# Fitting an antibody to an acidic patch on superoxide dismutase

This site on a bacterial superoxide dismutase mixes carboxylates, loop backbone and a few hydrophobic side chains. An antibody Fv has to cover the nonpolar surface while compensating the polar groups for the water they lose. The structures here are models, so every effect on binding is a prediction, not a measurement.

Target: MKIIAIEKEFKDVDWSNKSDILEQEARHVHGLYISEYLREIYFTEDNNAVLIMECKSLEHAKEILDELPLVKAKLIKFKIMQLNPYSGYKRIIKKDNIQEK

Starting Fv: VH: EVQLVQSGAEVKKPGESLKISCKASGYTSTSLEIGWVRQMPGKGLEWMGIIAIGNSTTRYSPSFQGQVTISADKSISTAYLQWSSLKASDTAMYYCARLRKYFFNLAYWGQGTLVTVSS VL: DIQMTQSPSSLSASVGDRVTITCQASQDVSYYLNWYQQKPGKAPKLLIYDASILFTGVPSRFSGSGSGTDFTLTISSLQPEDIATYYCQQSYDSSLKTFGQGTKVEIK

In silico complex, binder last:
Amino acid sequence: MKIIAIEKEFKDVDWSNKSDILEQEARHVHGLYISEYLREIYFTEDNNAVLIMECKSLEHAKEILDELPLVKAKLIKFKIMQLNPYSGYKRIIKKDNIQEK
Amino acid sequence: EVQLVQSGAEVKKPGESLKISCKASGYTSTSLEIGWVRQMPGKGLEWMGIIAIGNSTTRYSPSFQGQVTISADKSISTAYLQWSSLKASDTAMYYCARLRKYFFNLAYWGQGTLVTVSS
Amino acid sequence: DIQMTQSPSSLSASVGDRVTITCQASQDVSYYLNWYQQKPGKAPKLLIYDASILFTGVPSRFSGSGSGTDFTLTISSLQPEDIATYYCQQSYDSSLKTFGQGTKVEIK
Repeated sequence: MKIIAIEKEFKDVDWSNKSDILEQEARHVHGLYISEYLREIYFTEDNNAVLIMECKSLEHAKEILDELPLVKAKLIKFKIMQLNPYSGYKRIIKKDNIQEK
Repeated sequence: EVQLVQSGAEVKKPGESLKISCKASGYTSTSLEIGWVRQMPGKGLEWMGIIAIGNSTTRYSPSFQGQVTISADKSISTAYLQWSSLKASDTAMYYCARLRKYFFNLAYWGQGTLVTVSS
Repeated sequence: DIQMTQSPSSLSASVGDRVTITCQASQDVSYYLNWYQQKPGKAPKLLIYDASILFTGVPSRFSGSGSGTDFTLTISSLQPEDIATYYCQQSYDSSLKTFGQGTKVEIK
């Protein structure tokens, strides 16, 4: 199951002293990438993380994300949504290819 | 886009108090950390300290600890730098800048406030 | 305290020259090293962060390298608009975001 997770932050956090926990976060994120639960990670212009994940379910994705150091420390949270495949290519598939068994 | 607008230039005498401001605008939803940087005439940049506006947590450079007070008003997204008793050596340009979350750099700077202290 | 030492303090070069400025930290700052450009009467501008990542809108003739204690800013082909003072800054320490003393770059 393909999932997008979008970081939401709390407004009352002091980020200036978080170097140690951010290193722990990066180590955990690297582990998720090696394990293939995390496919891509980016930051928005507002420096919010966007993760493209491959998990068994939304519940599984939430369990994985809940183990992130920043989430455990209640410094951030994620909004998560299932992604479905792009269906528009069906509009341009040749009839001959559709009829094969 | 974040904009930082500082209060106007100040001319003071030794022993007077002063509070200068840095207001963030165009800001919509995230945490806001404002750093203060001193530049004495003809000299380099000096880090003074930082405040997280949302909870008023401050961290000072050792050279400025006890010499200035950094404070904030969350309701108007404003950070302050203040002296209880100015010295001639406080004559400088003072910049505020926003520290970027995760990257710890200063991409957004105020225009500067020139403070002149002379007898 | 982490001290940042830049070399040289000033330099003069011709348009088109390759310019190199070095920055040395008194202790390991990992990749938490930024470079700024400041023109007279203006606020500093961010050029490079995380030692080597070019900030948005900065010309590609600027580059940064290094990690740990030794860092380099390079201007591959100096332009007239690059006349400025350049500062490195460590951002590893939570309380102290120390700047180097600056390097003034002039055109011959």

Numbering is sequential along each chain. Antibody residues are labelled heavy or light, and unlabelled residues belong to the target. Each variant is built on the baseline, the best design so far.

## 1. Heavy A52Q/light Y92R

Heavy A52 in CDR-H2 rests against D14, while light Y92 in CDR-L3 grazes S19. The predicted effect on binding is positive, and both replacements are kept. The glutamine hydrogen-bonds to the V13 backbone and the arginine forms a salt bridge with E23. Either could explain the gain.

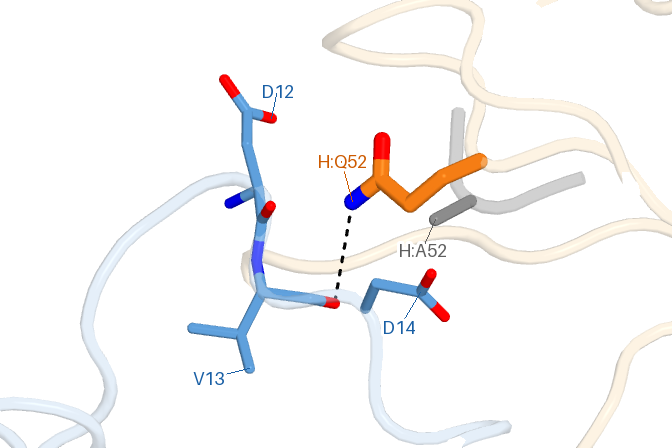
Heavy A52Q beside D12, V13 and D14, with the old side chain gray, the new one orange and target residues blue. Here and below, any dashes link polar atoms that lie close in one sampled model; the text counts only contacts that most of the models share.

## 2. Heavy S31I/L99G

Heavy S31 in CDR-H1 hydrogen-bonds to the V13 backbone, and heavy L99 in CDR-H3 lies against S16. The modelled interface is likely worse than the baseline's. No reliable pose emerges, so contacts cannot tell us why.

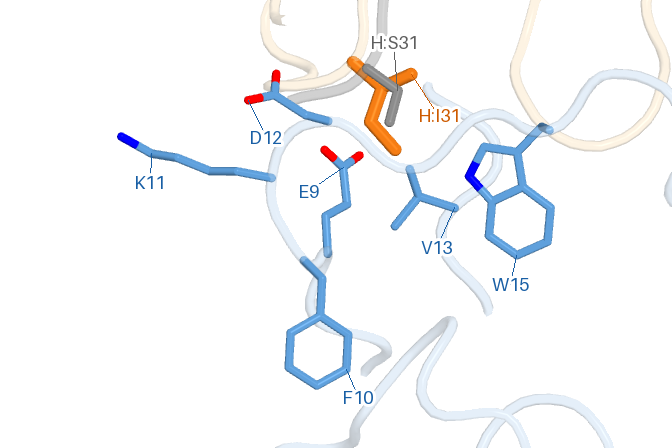
Heavy S31I with target residues E9 through V13 and W15.

## 3. Heavy F104L/light K97Y

Heavy F104 in CDR-H3 covers S16, S19 and L22; light K97 in CDR-L3 only brushes S16. The pair is predicted to make a far better binder and joins the baseline. Leucine still meets S19 and L22, tyrosine bonds to the S16 backbone, and light R92 gains a salt bridge with D20. Perhaps the two together seat the light chain better.

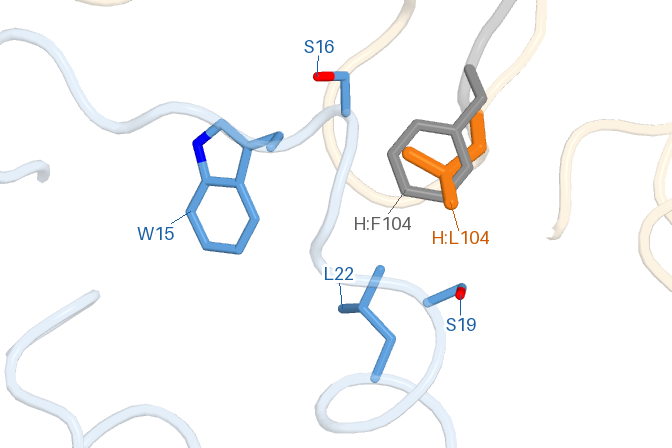
Heavy F104L among W15, S16, S19 and L22.

## 4. Heavy F103L

Heavy F103 in CDR-H3 packs against F43 and N47. Set against the baseline, the variant's computed binding is inferior. Leucine loses F43 and hardly reaches N47, suggesting that the ring's broad face matters.

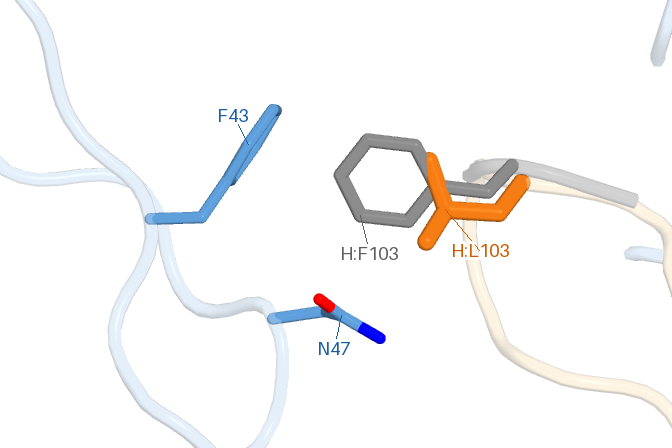
Heavy F103L near F43 and N47.

## 5. Heavy R59K/light Y97K

Heavy R59 in CDR-H2 pairs with D14 and touches N17, while light Y97 bonds to the S16 backbone. Together, the replacements are a predicted setback. Light K97 keeps that bond, but heavy K59 misses D14, and light R92 loses E23. Conserving charge may not be enough where arginine's reach is needed.

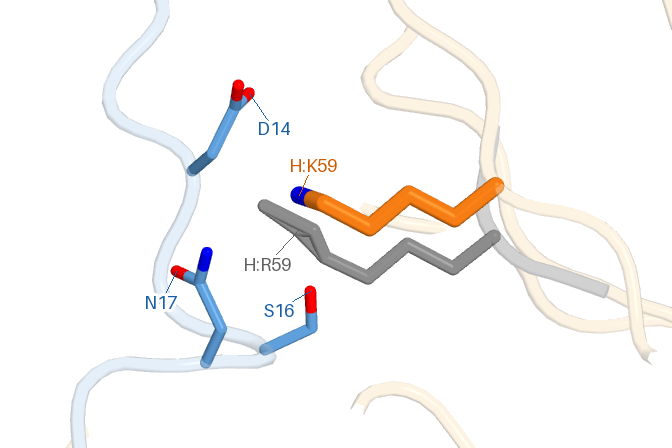
Heavy R59K near D14, S16 and N17.

## 6. Heavy S29K/E33Y

In CDR-H1, heavy S29 bonds to E9. Heavy E33, although close to the like-charged D14, bonds to the backbone of W15 and S16. The modelled effect is strongly negative. Lysine finds no stable partner, tyrosine engages only W15, and the pose shifts, breaking heavy T30's backbone contacts. Losing this network probably outweighs any relief of repulsion.

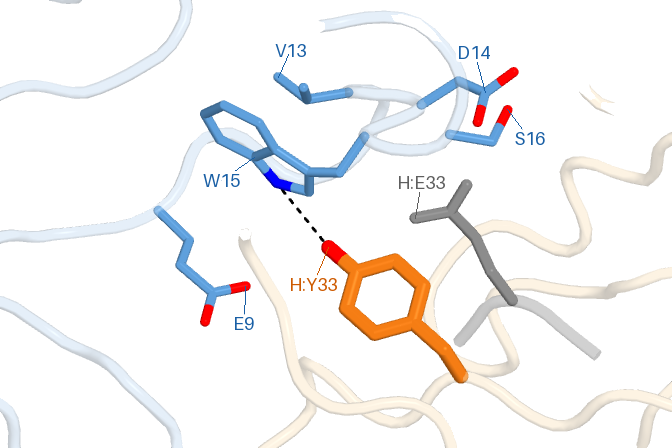
Heavy E33Y beside E9 and V13 through S16.

## 7. Heavy Y102R

Heavy Y102 in CDR-H3 bonds to E7 and nestles among W15, L22, F43, N47 and L70. The computed interface is likely worse than the baseline's. Arginine forms a salt bridge with E7 but gives up N47 and L70. This largely hydrophobic pocket seems to suit a ring with a polar tip better than a charge.

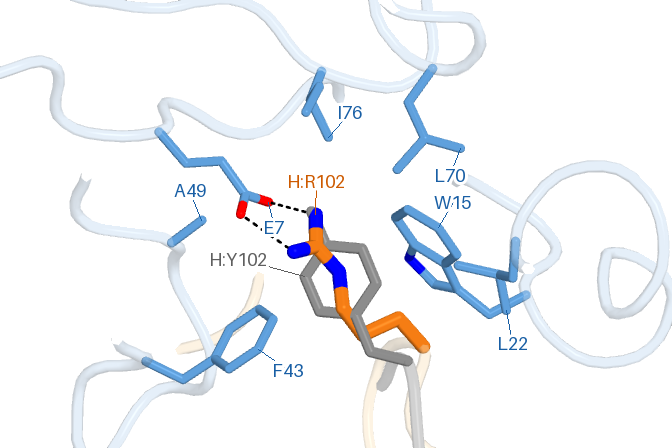
Heavy Y102R amid E7, W15, L22, F43 and L70.

## 8. Heavy K101R/light Y32L

Heavy K101 in CDR-H3 pairs with E7, bonds to N48 and lies along W15 and N47. Light Y32 in CDR-L1 rests on S19 and bonds to its backbone. The variant is expected to be a far poorer binder. Its pose is too uncertain to assign a cause.

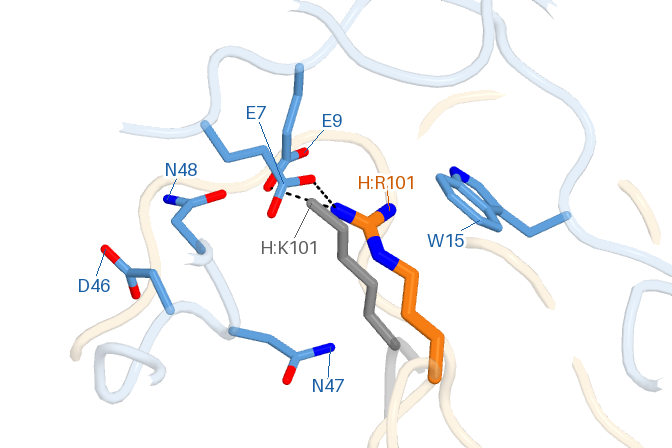
Heavy K101R near E7, E9, W15, N47 and N48.

## 9. Heavy S31A/T57P

Heavy S31 bonds to the V13 backbone, whereas heavy T57 in CDR-H2 scarcely meets D14. Predicted binding proves far inferior to the baseline's. Alanine loses the bond, and heavy T30 loses its backbone pairing with D12. Proline, still barely in contact, may distort CDR-H2.

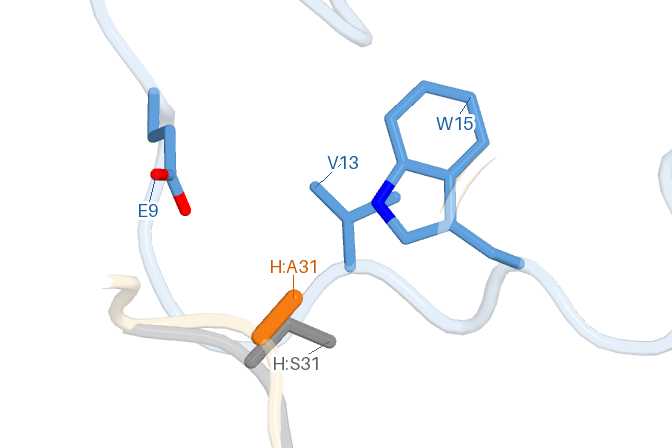
Heavy S31A beside E9, V13 and W15.

## 10. Light Y32W

Light Y32 contacts only S19. The replacement is a predicted improvement and is carried forward. Tryptophan spreads across S19, L22 and E23 and hydrogen-bonds to E23, as light S30 now does, although light R92 loses its salt bridge there. The indole probably helps by combining wider coverage of the helix with a hydrogen-bond donor.

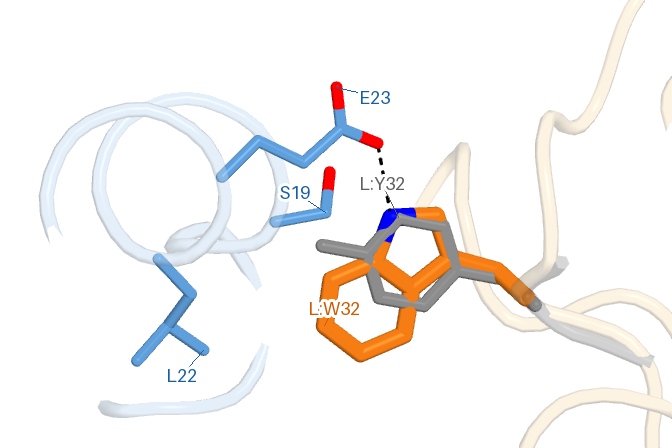
Light Y32W against S19, L22 and E23.

## 11. Heavy L104N

Heavy L104 now packs against W15, S19 and L22. The computed effect on binding is negative. Asparagine only skims all three, and its amide is presumably a poor match for this mostly nonpolar surface.

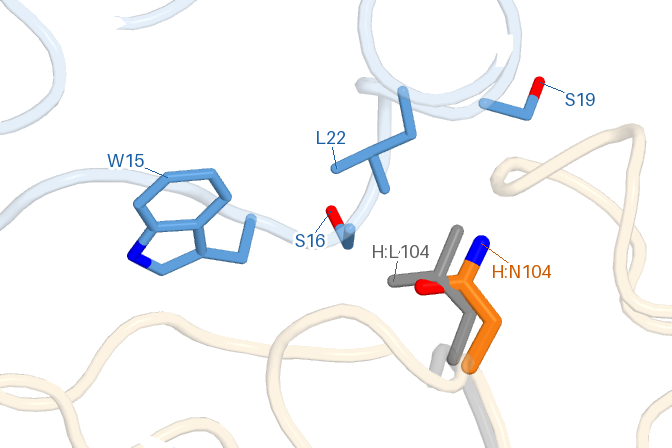
Heavy L104N among W15, S16, S19 and L22.

## 12. Heavy R59K/K101Y

Heavy R59 pairs with D14, and heavy K101 now with both E7 and E9. The predicted interface is much worse than the baseline's. Tyrosine bonds to E7, N47 and N48, but all three salt bridges vanish, and neighboring heavy Y102 loses its hold on E7, W15 and N47. Neutral bonds apparently cannot make up for these losses.

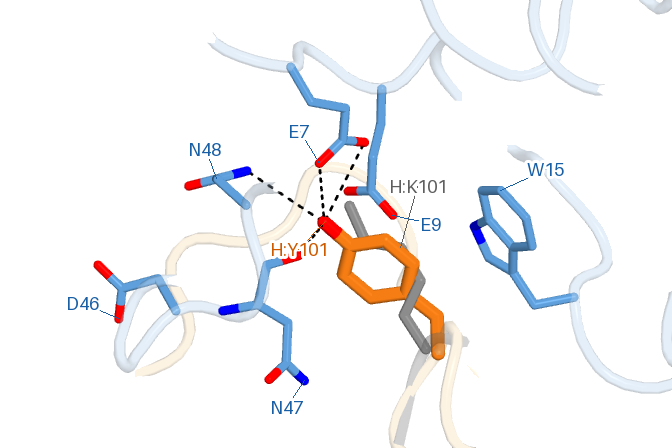
Heavy K101Y near E7, E9, W15, N47 and N48.

## 13. Heavy T28Q/Y102L

Heavy T28 in CDR-H1 bonds to D46, and heavy Y102 fills the pocket beside E7. The model makes this a likely poorer binder. Glutamine loses the D46 bond and leucine retains only W15 and F43, probably leaving the pocket underfilled.

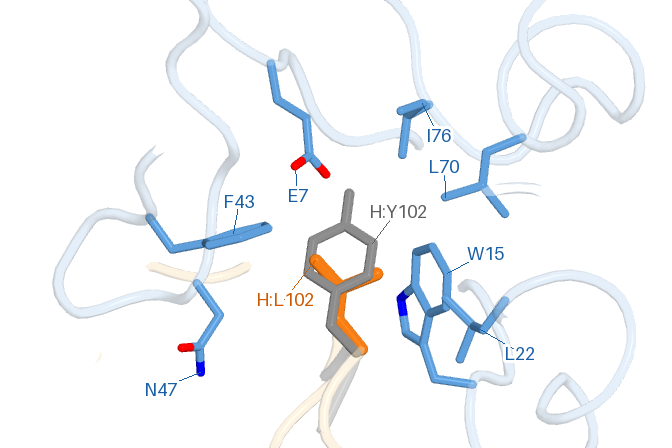
Heavy Y102L amid E7, W15, L22, F43, N47 and L70.

## 14. Heavy Q52L/G54A

Heavy Q52 touches D12 and D14 and bonds to the V13 backbone; nearby heavy G54 grazes D12. Computed binding is indistinguishable from the baseline's, so neither is adopted. Leucine lies along D12 to D14 and alanine reaches K11, packing that may offset the lost hydrogen bonds.

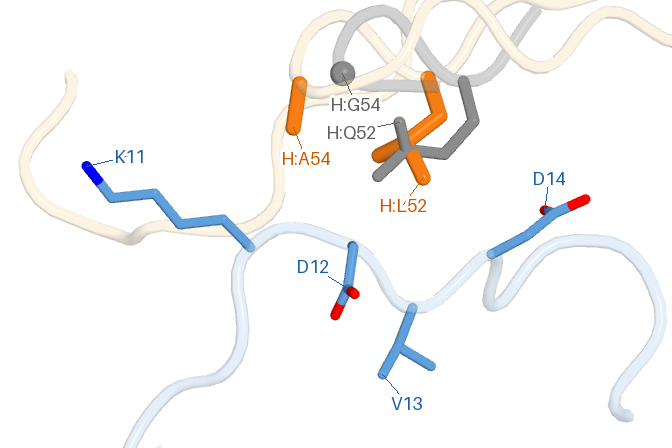
Heavy Q52L/G54A along K11 through D14.

## 15. Heavy S31A/N55D

Heavy S31 and heavy N55 in CDR-H2 bond to the backbone of V13 and D12, respectively. The change is predicted to be neutral, and the baseline stands. Both bonds disappear, though aspartate still touches D12. Since heavy S31A is tolerated here, heavy T57P becomes the likelier culprit in variant 9.

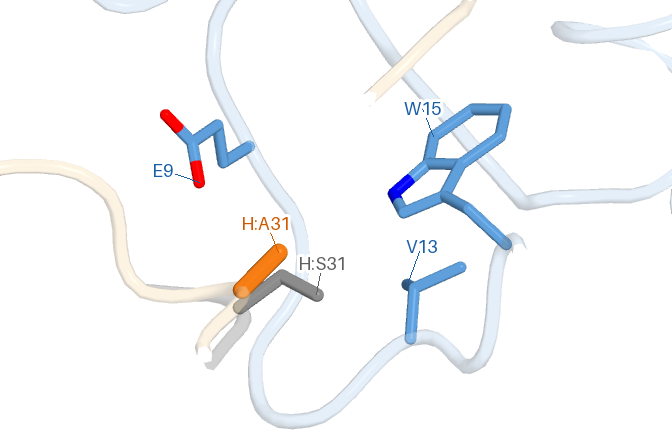
Heavy S31A with E9, V13 and W15.

## 16. Heavy Q52A/N55S

Heavy Q52 and N55 both grip the backbone at D12 and V13. The modelled effect is neutral, leaving the baseline unchanged. The shorter side chains lose those bonds, while heavy K74 picks up a salt bridge with D12. Tolerance of the returning alanine hints that light Y92R mattered more in variant 1.

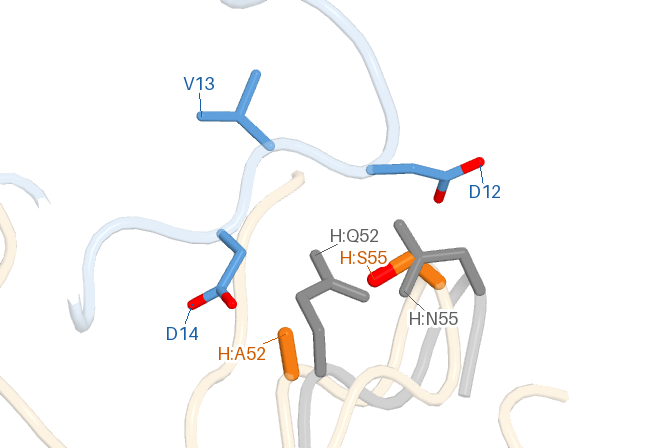
Heavy Q52A/N55S beside D12, V13 and D14.

## 17. Heavy L99G/light R92P

Heavy L99 touches S16; light R92 pairs with D20 and bonds through its own backbone to S19. The computed interface is far worse than the baseline's. Glycine loses contact, and proline keeps the S19 bond but not the salt bridge. Both replacements also alter backbone flexibility, so either may be responsible.

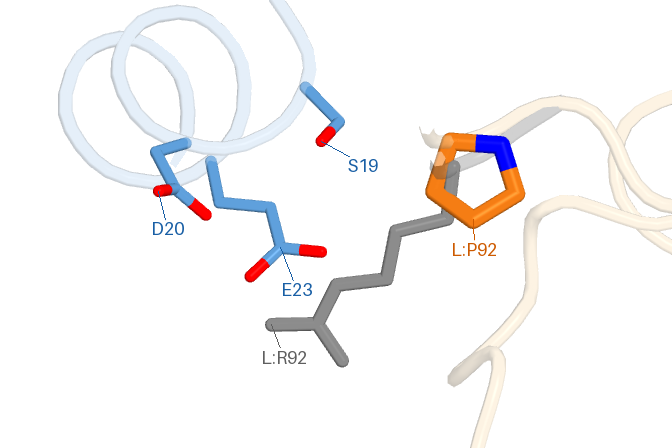
Light R92P near S19, D20 and E23.

## 18. Heavy E33Q/Y102L

Heavy E33 holds the W15 and S16 backbone next to D14, while heavy Y102 occupies its pocket. The variant is expected to bind more poorly. Glutamine bonds to D14 and keeps the W15 bond, but leucine again touches only W15 and F43. The tyrosine's loss is the likelier cause, and could mask a benefit from removing the charge.

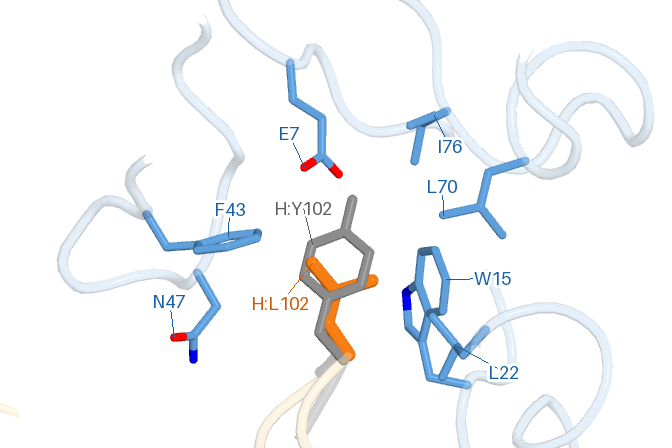
Heavy Y102L with E7, W15, L22, F43, N47 and L70.

## What this target wants

The best design is variant 10, which carries heavy A52Q/F104L and light Y32W/Y92R/K97Y. It has a confidently modelled interface and is predicted to bind far better than the starting Fv.

Final Fv: VH: EVQLVQSGAEVKKPGESLKISCKASGYTSTSLEIGWVRQMPGKGLEWMGIIQIGNSTTRYSPSFQGQVTISADKSISTAYLQWSSLKASDTAMYYCARLRKYFLNLAYWGQGTLVTVSS VL: DIQMTQSPSSLSASVGDRVTITCQASQDVSYWLNWYQQKPGKAPKLLIYDASILFTGVPSRFSGSGSGTDFTLTISSLQPEDIATYYCQQSRDSSLYTFGQGTKVEIK

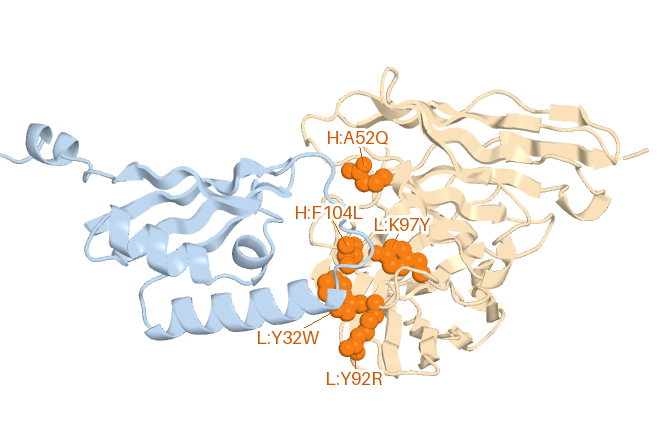
The final complex, with the target pale blue, the binder pale orange and side chains that differ from the start as orange spheres.

The predictions favor a hydrophobic core in CDR-H3: heavy Y102 in the pocket, heavy F103 on F43 and heavy L104 against W15 and L22, with light W32 extending the cover along the helix. Around it they favor cations that reach the carboxylates, namely heavy K101 for E7 and E9, heavy R59 for D14 and light R92 for D20. Small polar residues at heavy 28 to 30, heavy E33 and light Y97 supply hydrogen bonds, though none was tested alone.

Heavy 52, 54 and 55 appear forgiving. The models argue against shrinking the core aromatics, placing a charge at heavy 102 or an amide at heavy 104, and, less certainly because those replacements came in pairs, against lysine at heavy 59, loss of heavy K101, glycine at heavy 99, or proline at heavy 57 or light 92.